Researcher: The site on this ACT domain-containing protein from Rhodospirillaceae mixes greasy and polar side chains across a helix and the neighbouring strands. How does a minibinder cover the greasy ones without stranding the polar ones away from water?

The target sequence: MVLLEASTRRGFHEAVHDIAEAINAAGGWVVTHQFFSNRLASIAFELPARELAAFAAALGDLGVTLHQPVPDRGTEATEIAVQLSITFVQDGPDIRRDVPAFG

The starting binder, 91 residues: SDEEEEESIRLIKTLNNIAFFILYYAGYDDDEDGEVSLESIIERFKEKVKEVRKIKKTKEVKKKFSKLKDFIKRESGENEEVADELLDIVR

The predicted pose of the binder on its target:
């Protein structure tokens, strides 16, 4: 299991969407996710070990900053479990859209 | 064959990603965005299921399909009706 910590100034829904697309593009898939608040999310997923370094670079391109380097797995096709914790850094009003009204 | 099995597994992973988005956006539907058509994404899901059903169901393919069903059940949240629709499609 690989434990990754990251932060971003991007909006919560935009970042989650793009991270999930990046996981799938790397040949992985989401196993579960938990949103603790609009400031912290956790995504558990699997991907081929060889794709980990490219996935980490893709996060940087998406404006998601990893707090630690990732190991280079070379050509390993073995799927590995990753848990990614994302902190959403915001200084003003939440730019995420509101939950739909009931009424 | 191994090549057919790998393609089937890749398609199931794509189904999982589509299911993730369906369930995720069902919680933030019409009022939140309006740009995402849930019905069109569900049609993508149906089309991909049809592709997977045409491929031989090896032990590993069945295992991945079972994990997909478990994912849909686990991630349904308040969207049980949508999750049930997806589960019906993958039967």
């Amino acid at each position: 299991m690989v434990l990754l910590e990251a932060s971003t100034r991007r909006g919560f829904h935009e970042a989650v969407h793009d991270i999930a697309e990046a996981i799938n593009a790397a040949g992985g898939w989401v196993v579960t996710h938990q949103f603790f608040s609009n400031r912290l999310a956790s995504i558990a997923f699997e991907l081929p070990a060889r794709e980990l370094a490219a996935f980490a670079a893709a996060l940087g391109d998406l404006g998601v900053t990893l707090h630690q380097p990732v190991p280079d797995r070379g050509t390993e096709a073995t799927e590995i479990a990753v848990q990614l914790s994302i902190t959403f850094v915001q200084d003003g009003p939440d730019i995420r859209r509101d939950v739909p009204a009931f009424g | 064959s191994d090549e057919e099995e790998e393609e089937s597994i890749r398609l199931i992973k794509t189904l999982n990603n589509i299911a993730f988005f369906i369930l995720y956006y069902a919680g933030y539907d019409d009022d939140e965005d309006g740009e995402v058509s849930l019905e069109s994404i569900i049609e993508r899901f149906k089309e991909k299921v049809k592709e997977v059903r045409k491929i031989k169901k090896t032990k590993e393919v069945k295992k991945k399909f079972s994990k997909l069903k478990d994912f849909i059940k686990r991630e349904s949240g308040e969207n049980e009706e949508v999750a049930d629709e997806l589960l019906d499609i993958v039967r």

Modeller: Every structure and binding effect here is computed, not measured. The binder meets the site with its first helix, the following loop and its third helix. Each design is compared with the parent, the best design up to that point.

Researcher: Binder Glu78 sits in a loop, with no lasting target contact. What does E78G do?

Modeller: Predicted binding is essentially unchanged, and the parent stays. Glycine makes no lasting contact either, so the interface seems indifferent to this swap.

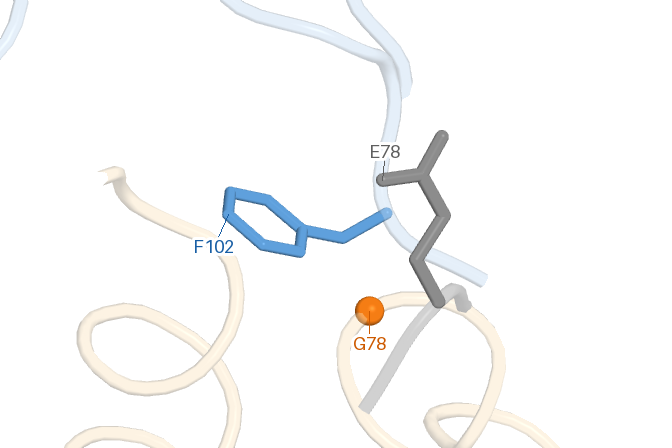
Close-up of E78G near target Phe102, with the old side chain gray, the new one orange and target residues blue. Each close-up shows one of several predicted models, with close polar atoms joined by dashes; the text goes by what most predictions agree on, which may be fewer bonds.

Researcher: And K13R? In the first helix, Lys13 hydrogen-bonds to target Asn24 and Gly27, lies against Trp29 and forms a salt bridge with Glu79.

Modeller: It ranks lower. Arginine still touches the target's Asn24, Gly27 and Trp29, but the pose shifts and the Glu79 bridge disappears. The charge is the same, so lysine's slimmer tip probably fits better.

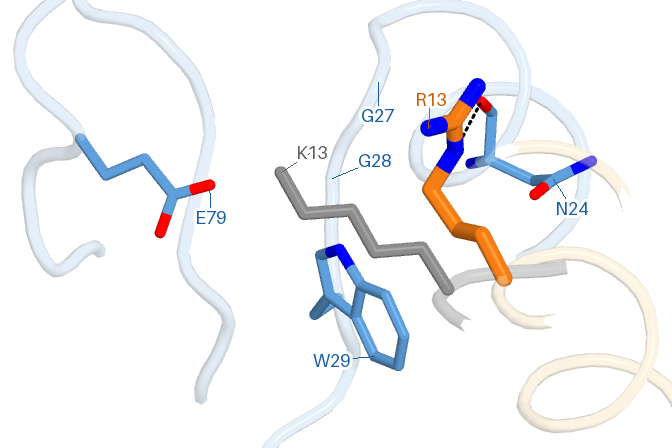
K13R with target Asn24, Gly27, Gly28, Trp29 and Glu79.

Researcher: Further along that helix, Phe20 nestles among target Val16, Ala20, Val30 and His33. What about F20D?

Modeller: Predicted binding is far weaker, with no reliable placement of the binder. Burying a carboxylate in this mostly nonpolar patch would likely cost too much hydration.

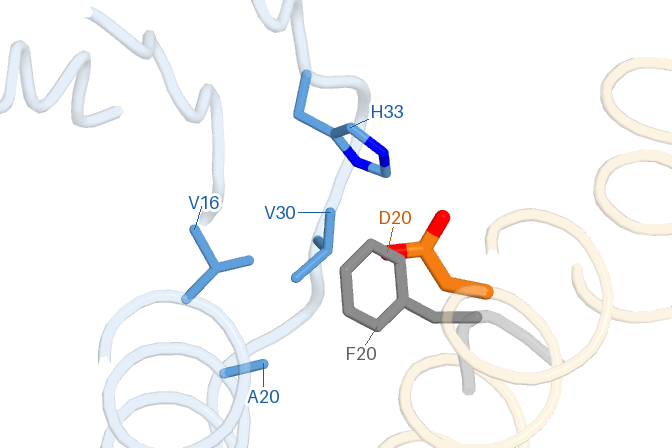
F20D with target Val16, Ala20, Val30 and His33.

Researcher: Take Y24H+K64E+E75R. Tyr24 touches target His13, Val16 and Phe35. In the third helix, Lys64 meets target Trp29 and Glu79, while Glu75 hydrogen-bonds to Thr32 and His33.

Modeller: That ranks far lower, and the pose is uncertain. Glu64 might repel target Glu79, but no swap can be singled out.

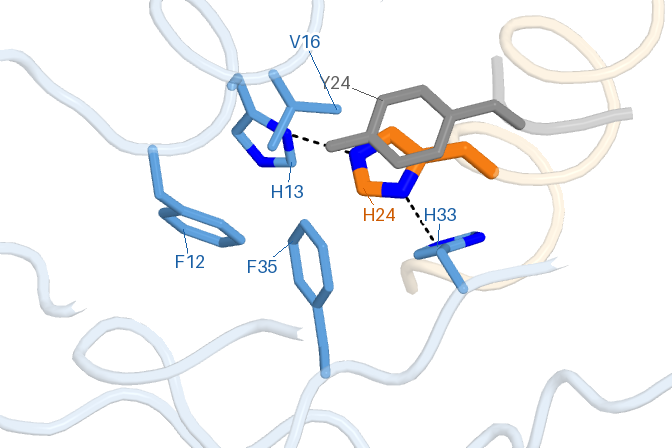
Y24H with target Phe12, His13, Val16, His33 and Phe35.

Researcher: What of N17T+F20L+E75Y? Asn17 rests against target Asn24, Phe20 fills its nonpolar patch, and Glu75 holds target Thr32 and His33.

Modeller: The trio is predicted to weaken binding greatly, leaving no trustworthy pose. Leucine may underfill the ring's space and tyrosine may not replace the carboxylate's bonds, but the effects are inseparable.

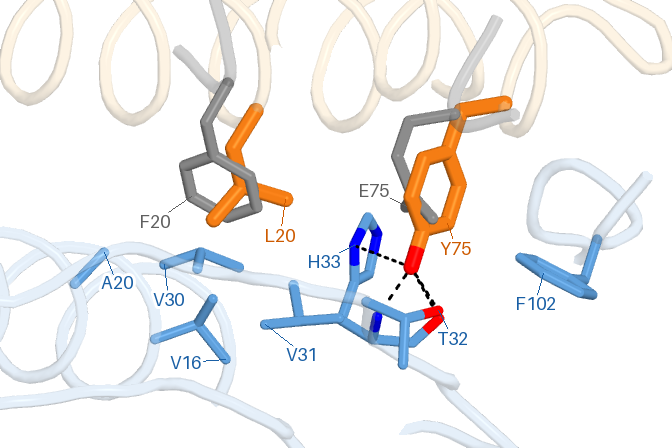
E75Y and F20L with target Val16, Ala20, Val30, Val31, Thr32, His33 and Phe102.

Researcher: How does N17D+Y28F+K64Y fare? The old residues touch target Asn24, His13, and Trp29 with Glu79, respectively.

Modeller: It ranks lower. Without a dependable pose, the contacts cannot say why.

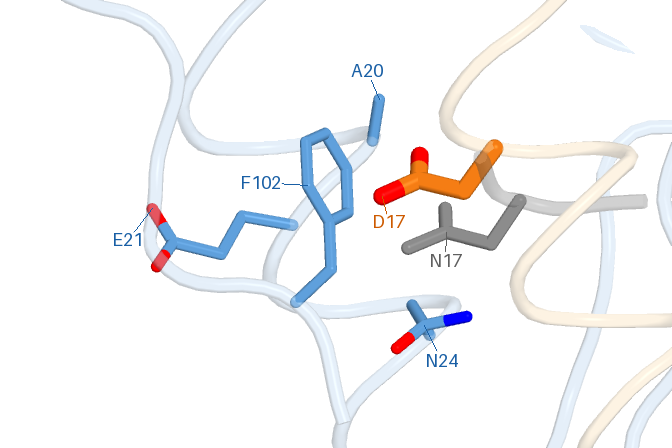
N17D with target Ala20, Glu21, Asn24 and Phe102.

Researcher: Asp31, in the loop after the first helix, has no persistent target contact. What happens with D31F?

Modeller: Predicted binding is stronger, and this becomes the parent. Phe31 shows no persistent contact in this design either, so the contacts leave the gain unexplained.

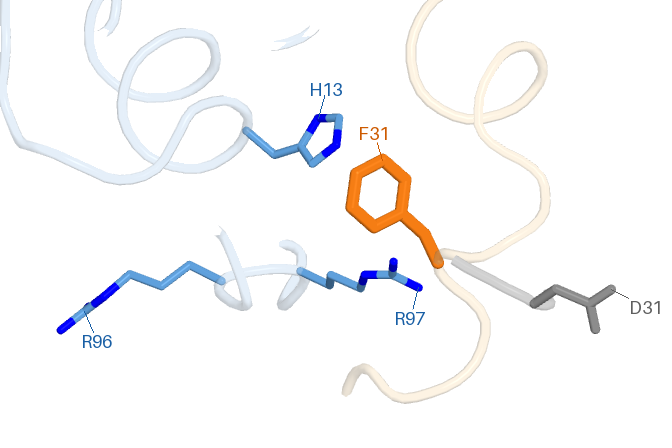
D31F with target His13, Arg96 and Arg97, the old binder overlaid on the new pose.

Researcher: Now F20T, replacing the ring that sits among target Val16, Ala20, Val30 and His33?

Modeller: It ranks far lower, with no credible pose. Threonine is uncharged, so aspartate's charge was probably not the whole problem: both lack the ring's broad nonpolar surface.

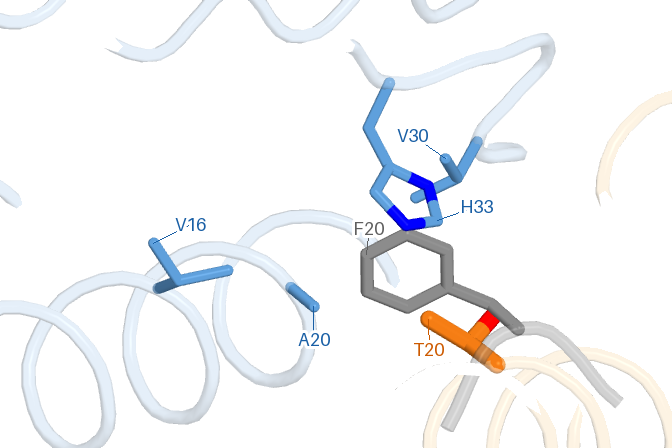
F20T with target Val16, Ala20, Val30 and His33.

Researcher: Its neighbour Phe21 leans on target His17, Ala20 and Glu21. What about F21Q?

Modeller: That is predicted to strengthen binding and is carried forward. Glutamine still touches target Ala20 and hydrogen-bonds to His17 and Glu21, partners that plausibly prefer an amide to a ring. Elsewhere, binder Thr14 picks up target Asn24, while binder Lys64 loses its salt bridge.

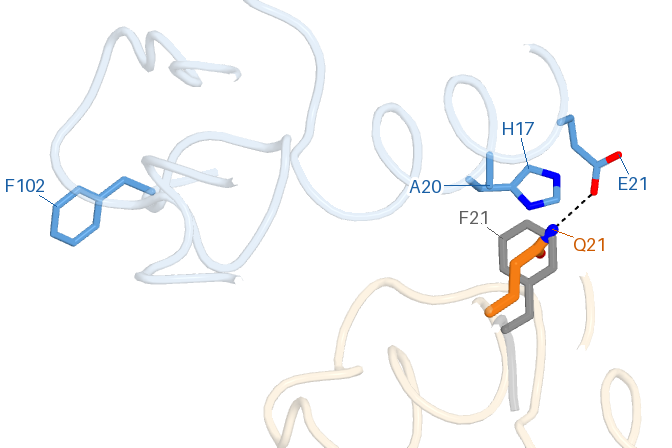
F21Q with target His17, Ala20, Glu21 and Phe102.

Researcher: Consider Y24V+D30E+K67R. Tyr24 now contacts target Phe12, His13, Val16 and Phe35. Asp30 grazes target His13, and Lys67, in the third helix, lies on Trp29.

Modeller: This ranks higher and becomes the parent. Val24 keeps target Val16 and Phe35, Glu30 brushes Arg97, and Arg67 adds a salt bridge to Glu46 while staying on Trp29. Binder Phe20 also gains target Val16 and Ile43. Better seating and the new bridge may both contribute.

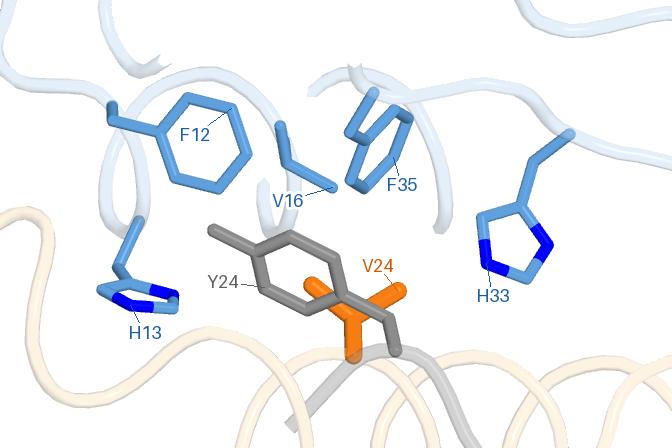
Y24V with target Phe12, His13, Val16, His33 and Phe35.

Researcher: And E30M+F31I+R67Y? Glu30 skims target Arg97, Phe31 has now settled against Phe12, Ser37 and Asn38, and Arg67 engages Trp29 and Glu46.

Modeller: Predicted binding is weaker. Met30 reaches target His13, but Ile31 finds no stable partner, and Tyr67 keeps Trp29 without the salt bridge. Either loss could matter.

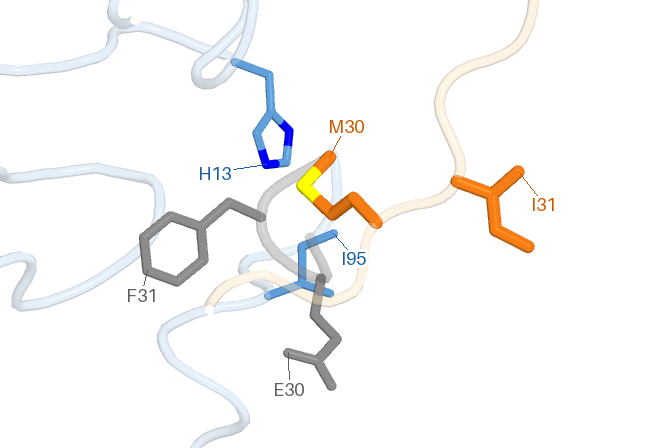
F31I and E30M with target His13 and Ile95, the old binder overlaid on the new pose.

Researcher: What about Y28H+R44E+R74V? Tyr28 contacts target His13 and Phe35, Arg44 in the second helix pairs with target Glu21, and Arg74 bonds to the backbone of target Val31.

Modeller: It ranks about level, so the parent stays. Both arginine interactions vanish, while His28 adds target Phe12 and Arg97. Either the changes offset each other or those arginines contribute little.

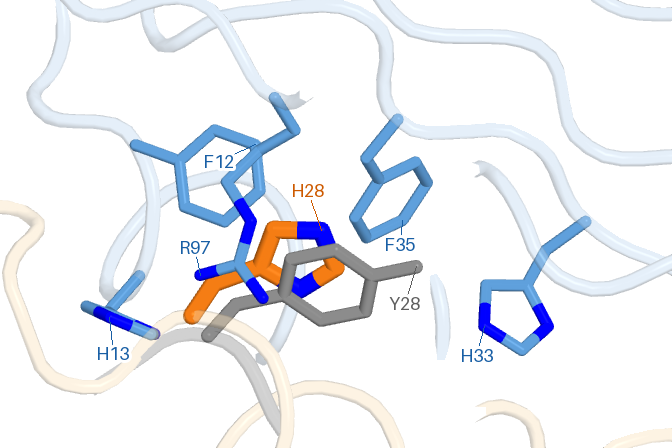
Y28H with target Phe12, His13, His33, Phe35 and Arg97.

Researcher: Take N16I+N17E+F31A. Asn16 touches target Trp29 and bonds to Val30's backbone, Asn17 meets Ala20 and Asn24, and Phe31 covers Phe12, Ser37 and Asn38.

Modeller: The set is predicted to weaken binding. Ile16 keeps target Trp29 but loses the hydrogen bond, Glu17 approaches the like-charged target Glu21, and Ala31 gives up the ring's packing. Repulsion and lost surface are plausible causes, neither isolated.

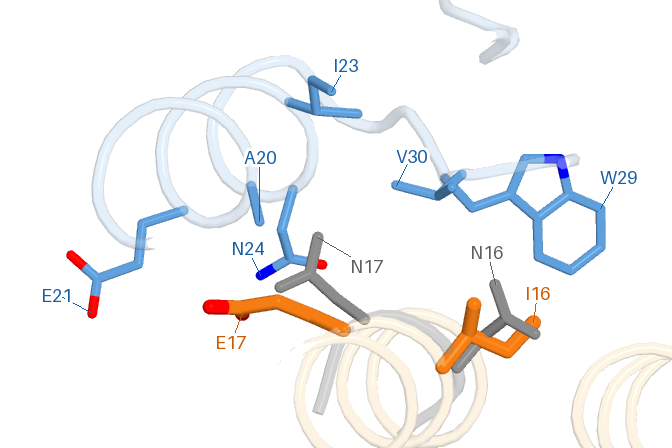
N17E and N16I with target Ala20, Glu21, Ile23, Asn24, Trp29 and Val30.

Researcher: Phe71, in the third helix, covers target Val30 and Val31. What does F71D do?

Modeller: It ranks lower. Aspartate hydrogen-bonds to target Trp29 but abandons both valines, apparently a poor trade for nonpolar packing.

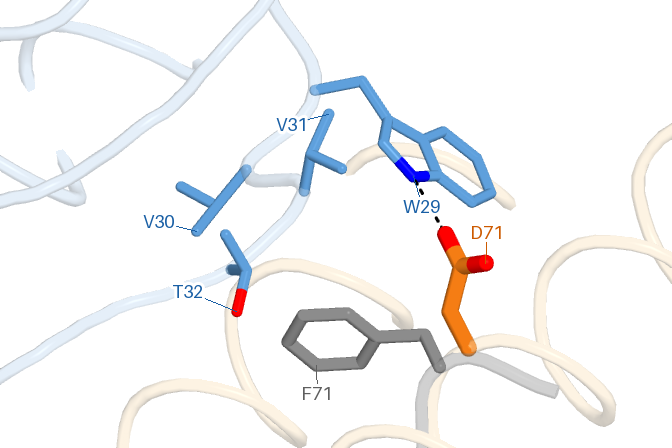
F71D with target Trp29, Val30, Val31 and Thr32.

Researcher: And E30Y alone, where the glutamate only brushes target Arg97?

Modeller: Predicted binding is weaker. Tyrosine merely grazes target Phe12. Losing a negative charge near Arg97 might matter, as it might with methionine, though such faint contacts explain little.

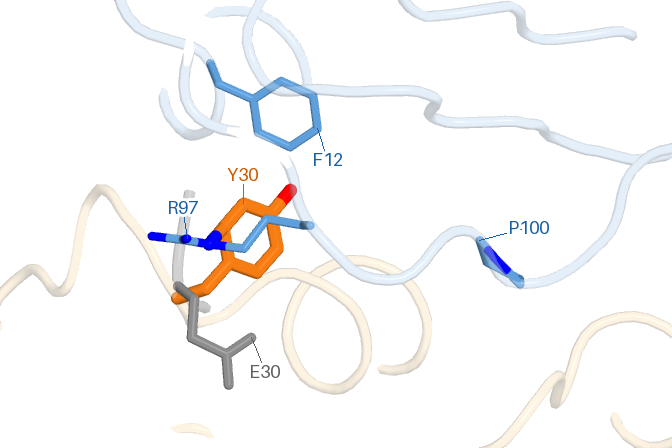
E30Y with target Phe12, Arg97 and Pro100.

Researcher: How about R10Q+D29E+K64A? Arg10, in the first helix, has no regular partner, Asp29 skims target His13, and Lys64 rests on target Trp29.

Modeller: That ranks higher and is the new parent. Gln10 hydrogen-bonds to the side chain and backbone of target Asn24, while Glu29 and Ala64 make only glancing contact. The amide pairing is the likeliest benefit, though it is not tested alone.

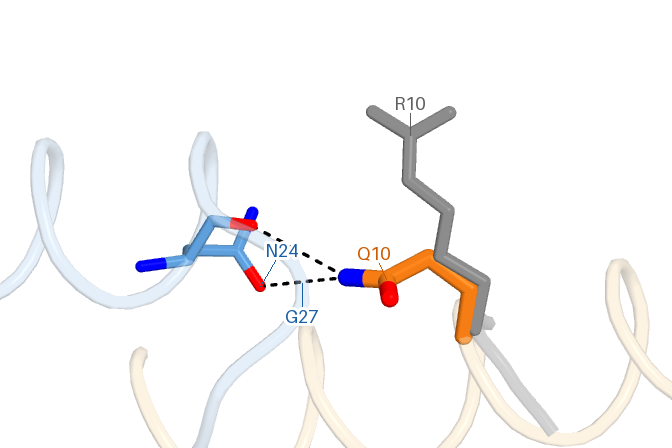
R10Q with target Asn24 and Gly27.

Researcher: What of N16V+E29P+E32G? Asn16 meets target Trp29 and Val30, Glu29 grazes His13, and Glu32 touches Gly11 and bonds to the backbone of Phe12 and His13.

Modeller: These are predicted to strengthen binding, and all are kept. Val16 stays on target Trp29, while Pro29 and Gly32 just brush His13. Hydrogen bonds are lost, so the contacts hardly explain the gain; proline and glycine may favor a better loop shape.

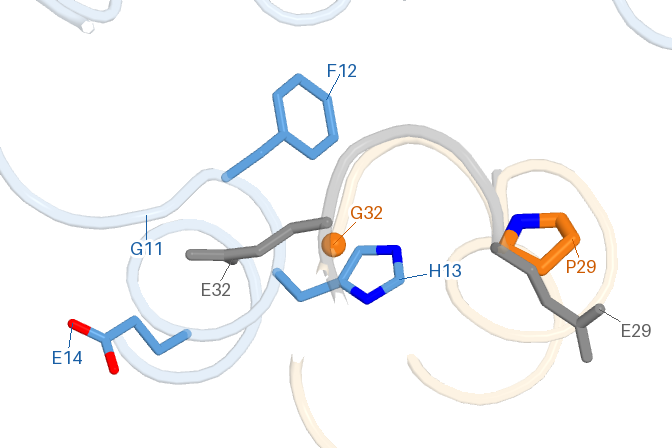
E32G and E29P with target Gly11, Phe12, His13 and Glu14.

Researcher: Consider T14L+F31Q+E75R. Thr14 hydrogen-bonds to target Asn24, Phe31 spans Phe12, Ser37, Asn38, Ile95 and Arg97, and Glu75 bonds to Thr32 and His33.

Modeller: Predicted binding is far weaker. Leu14 touches target Asn24 without bonding, Gln31 loses Ser37, Ile95 and Arg97, and Arg75 keeps His33 but drops Thr32. All three losses could contribute.

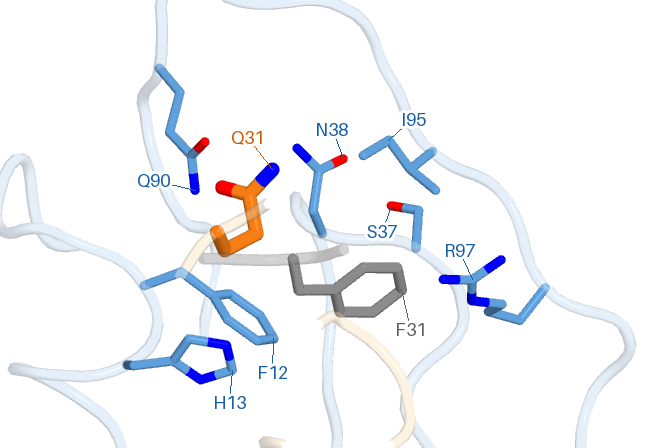
F31Q with target Phe12, His13, Ser37, Asn38, Gln90, Ile95 and Arg97.

Researcher: Which design comes out best overall?

Modeller: The one carrying R10Q+N16V+F21Q+Y24V+D29P+D30E+D31F+E32G+K64A+K67R. It ranks far higher than the start, and its interface is predicted with confidence.

Its sequence: SDEEEEESIQLIKTLVNIAFQILVYAGYPEFGDGEVSLESIIERFKEKVKEVRKIKKTKEVKKAFSRLKDFIKRESGENEEVADELLDIVR

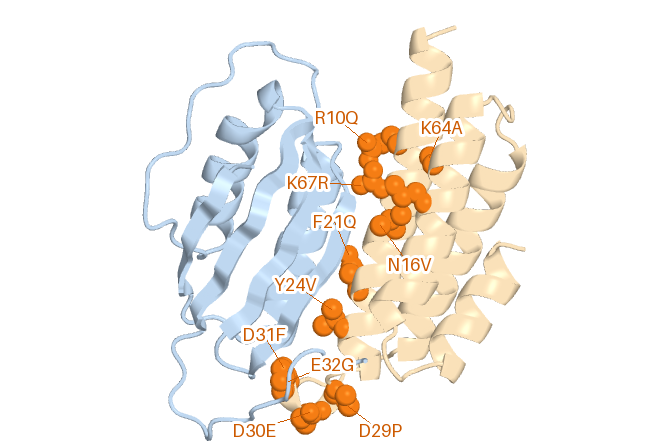
The final complex, with the target pale blue, the binder pale orange and side chains that differ from the start as orange spheres.

Researcher: So what does this target want from a binder?

Modeller: The predictions favor aromatic rings on its nonpolar patches. Binder Phe20 matters most clearly, among target Val16, Ala20, Val30, His33, Phe35 and Ile43. Binder Phe71 covers target Val30 and Val31, and binder Phe31 lies by target Phe12 and Ile95. Valine seems sufficient at binder positions 16 and 24.

Around that core, they favor matched polar groups: binder Gln21 for target His17 and Glu21, and binder Lys13 for target Glu79. With less direct support, they also favor binder Gln10, Thr14 and Asn17 around target Asn24, Glu30 near target Arg97, Arg67 by target Trp29 and Glu46, and Glu75 on target Thr32 and His33.

They disfavor small polar residues at binder position 20, aspartate at 71, arginine at 13, tyrosine at 30, and a ring at 21 where an amide can bond. An acid at binder position 17, close to target Glu21, also looks worth avoiding, though it appears only alongside other swaps.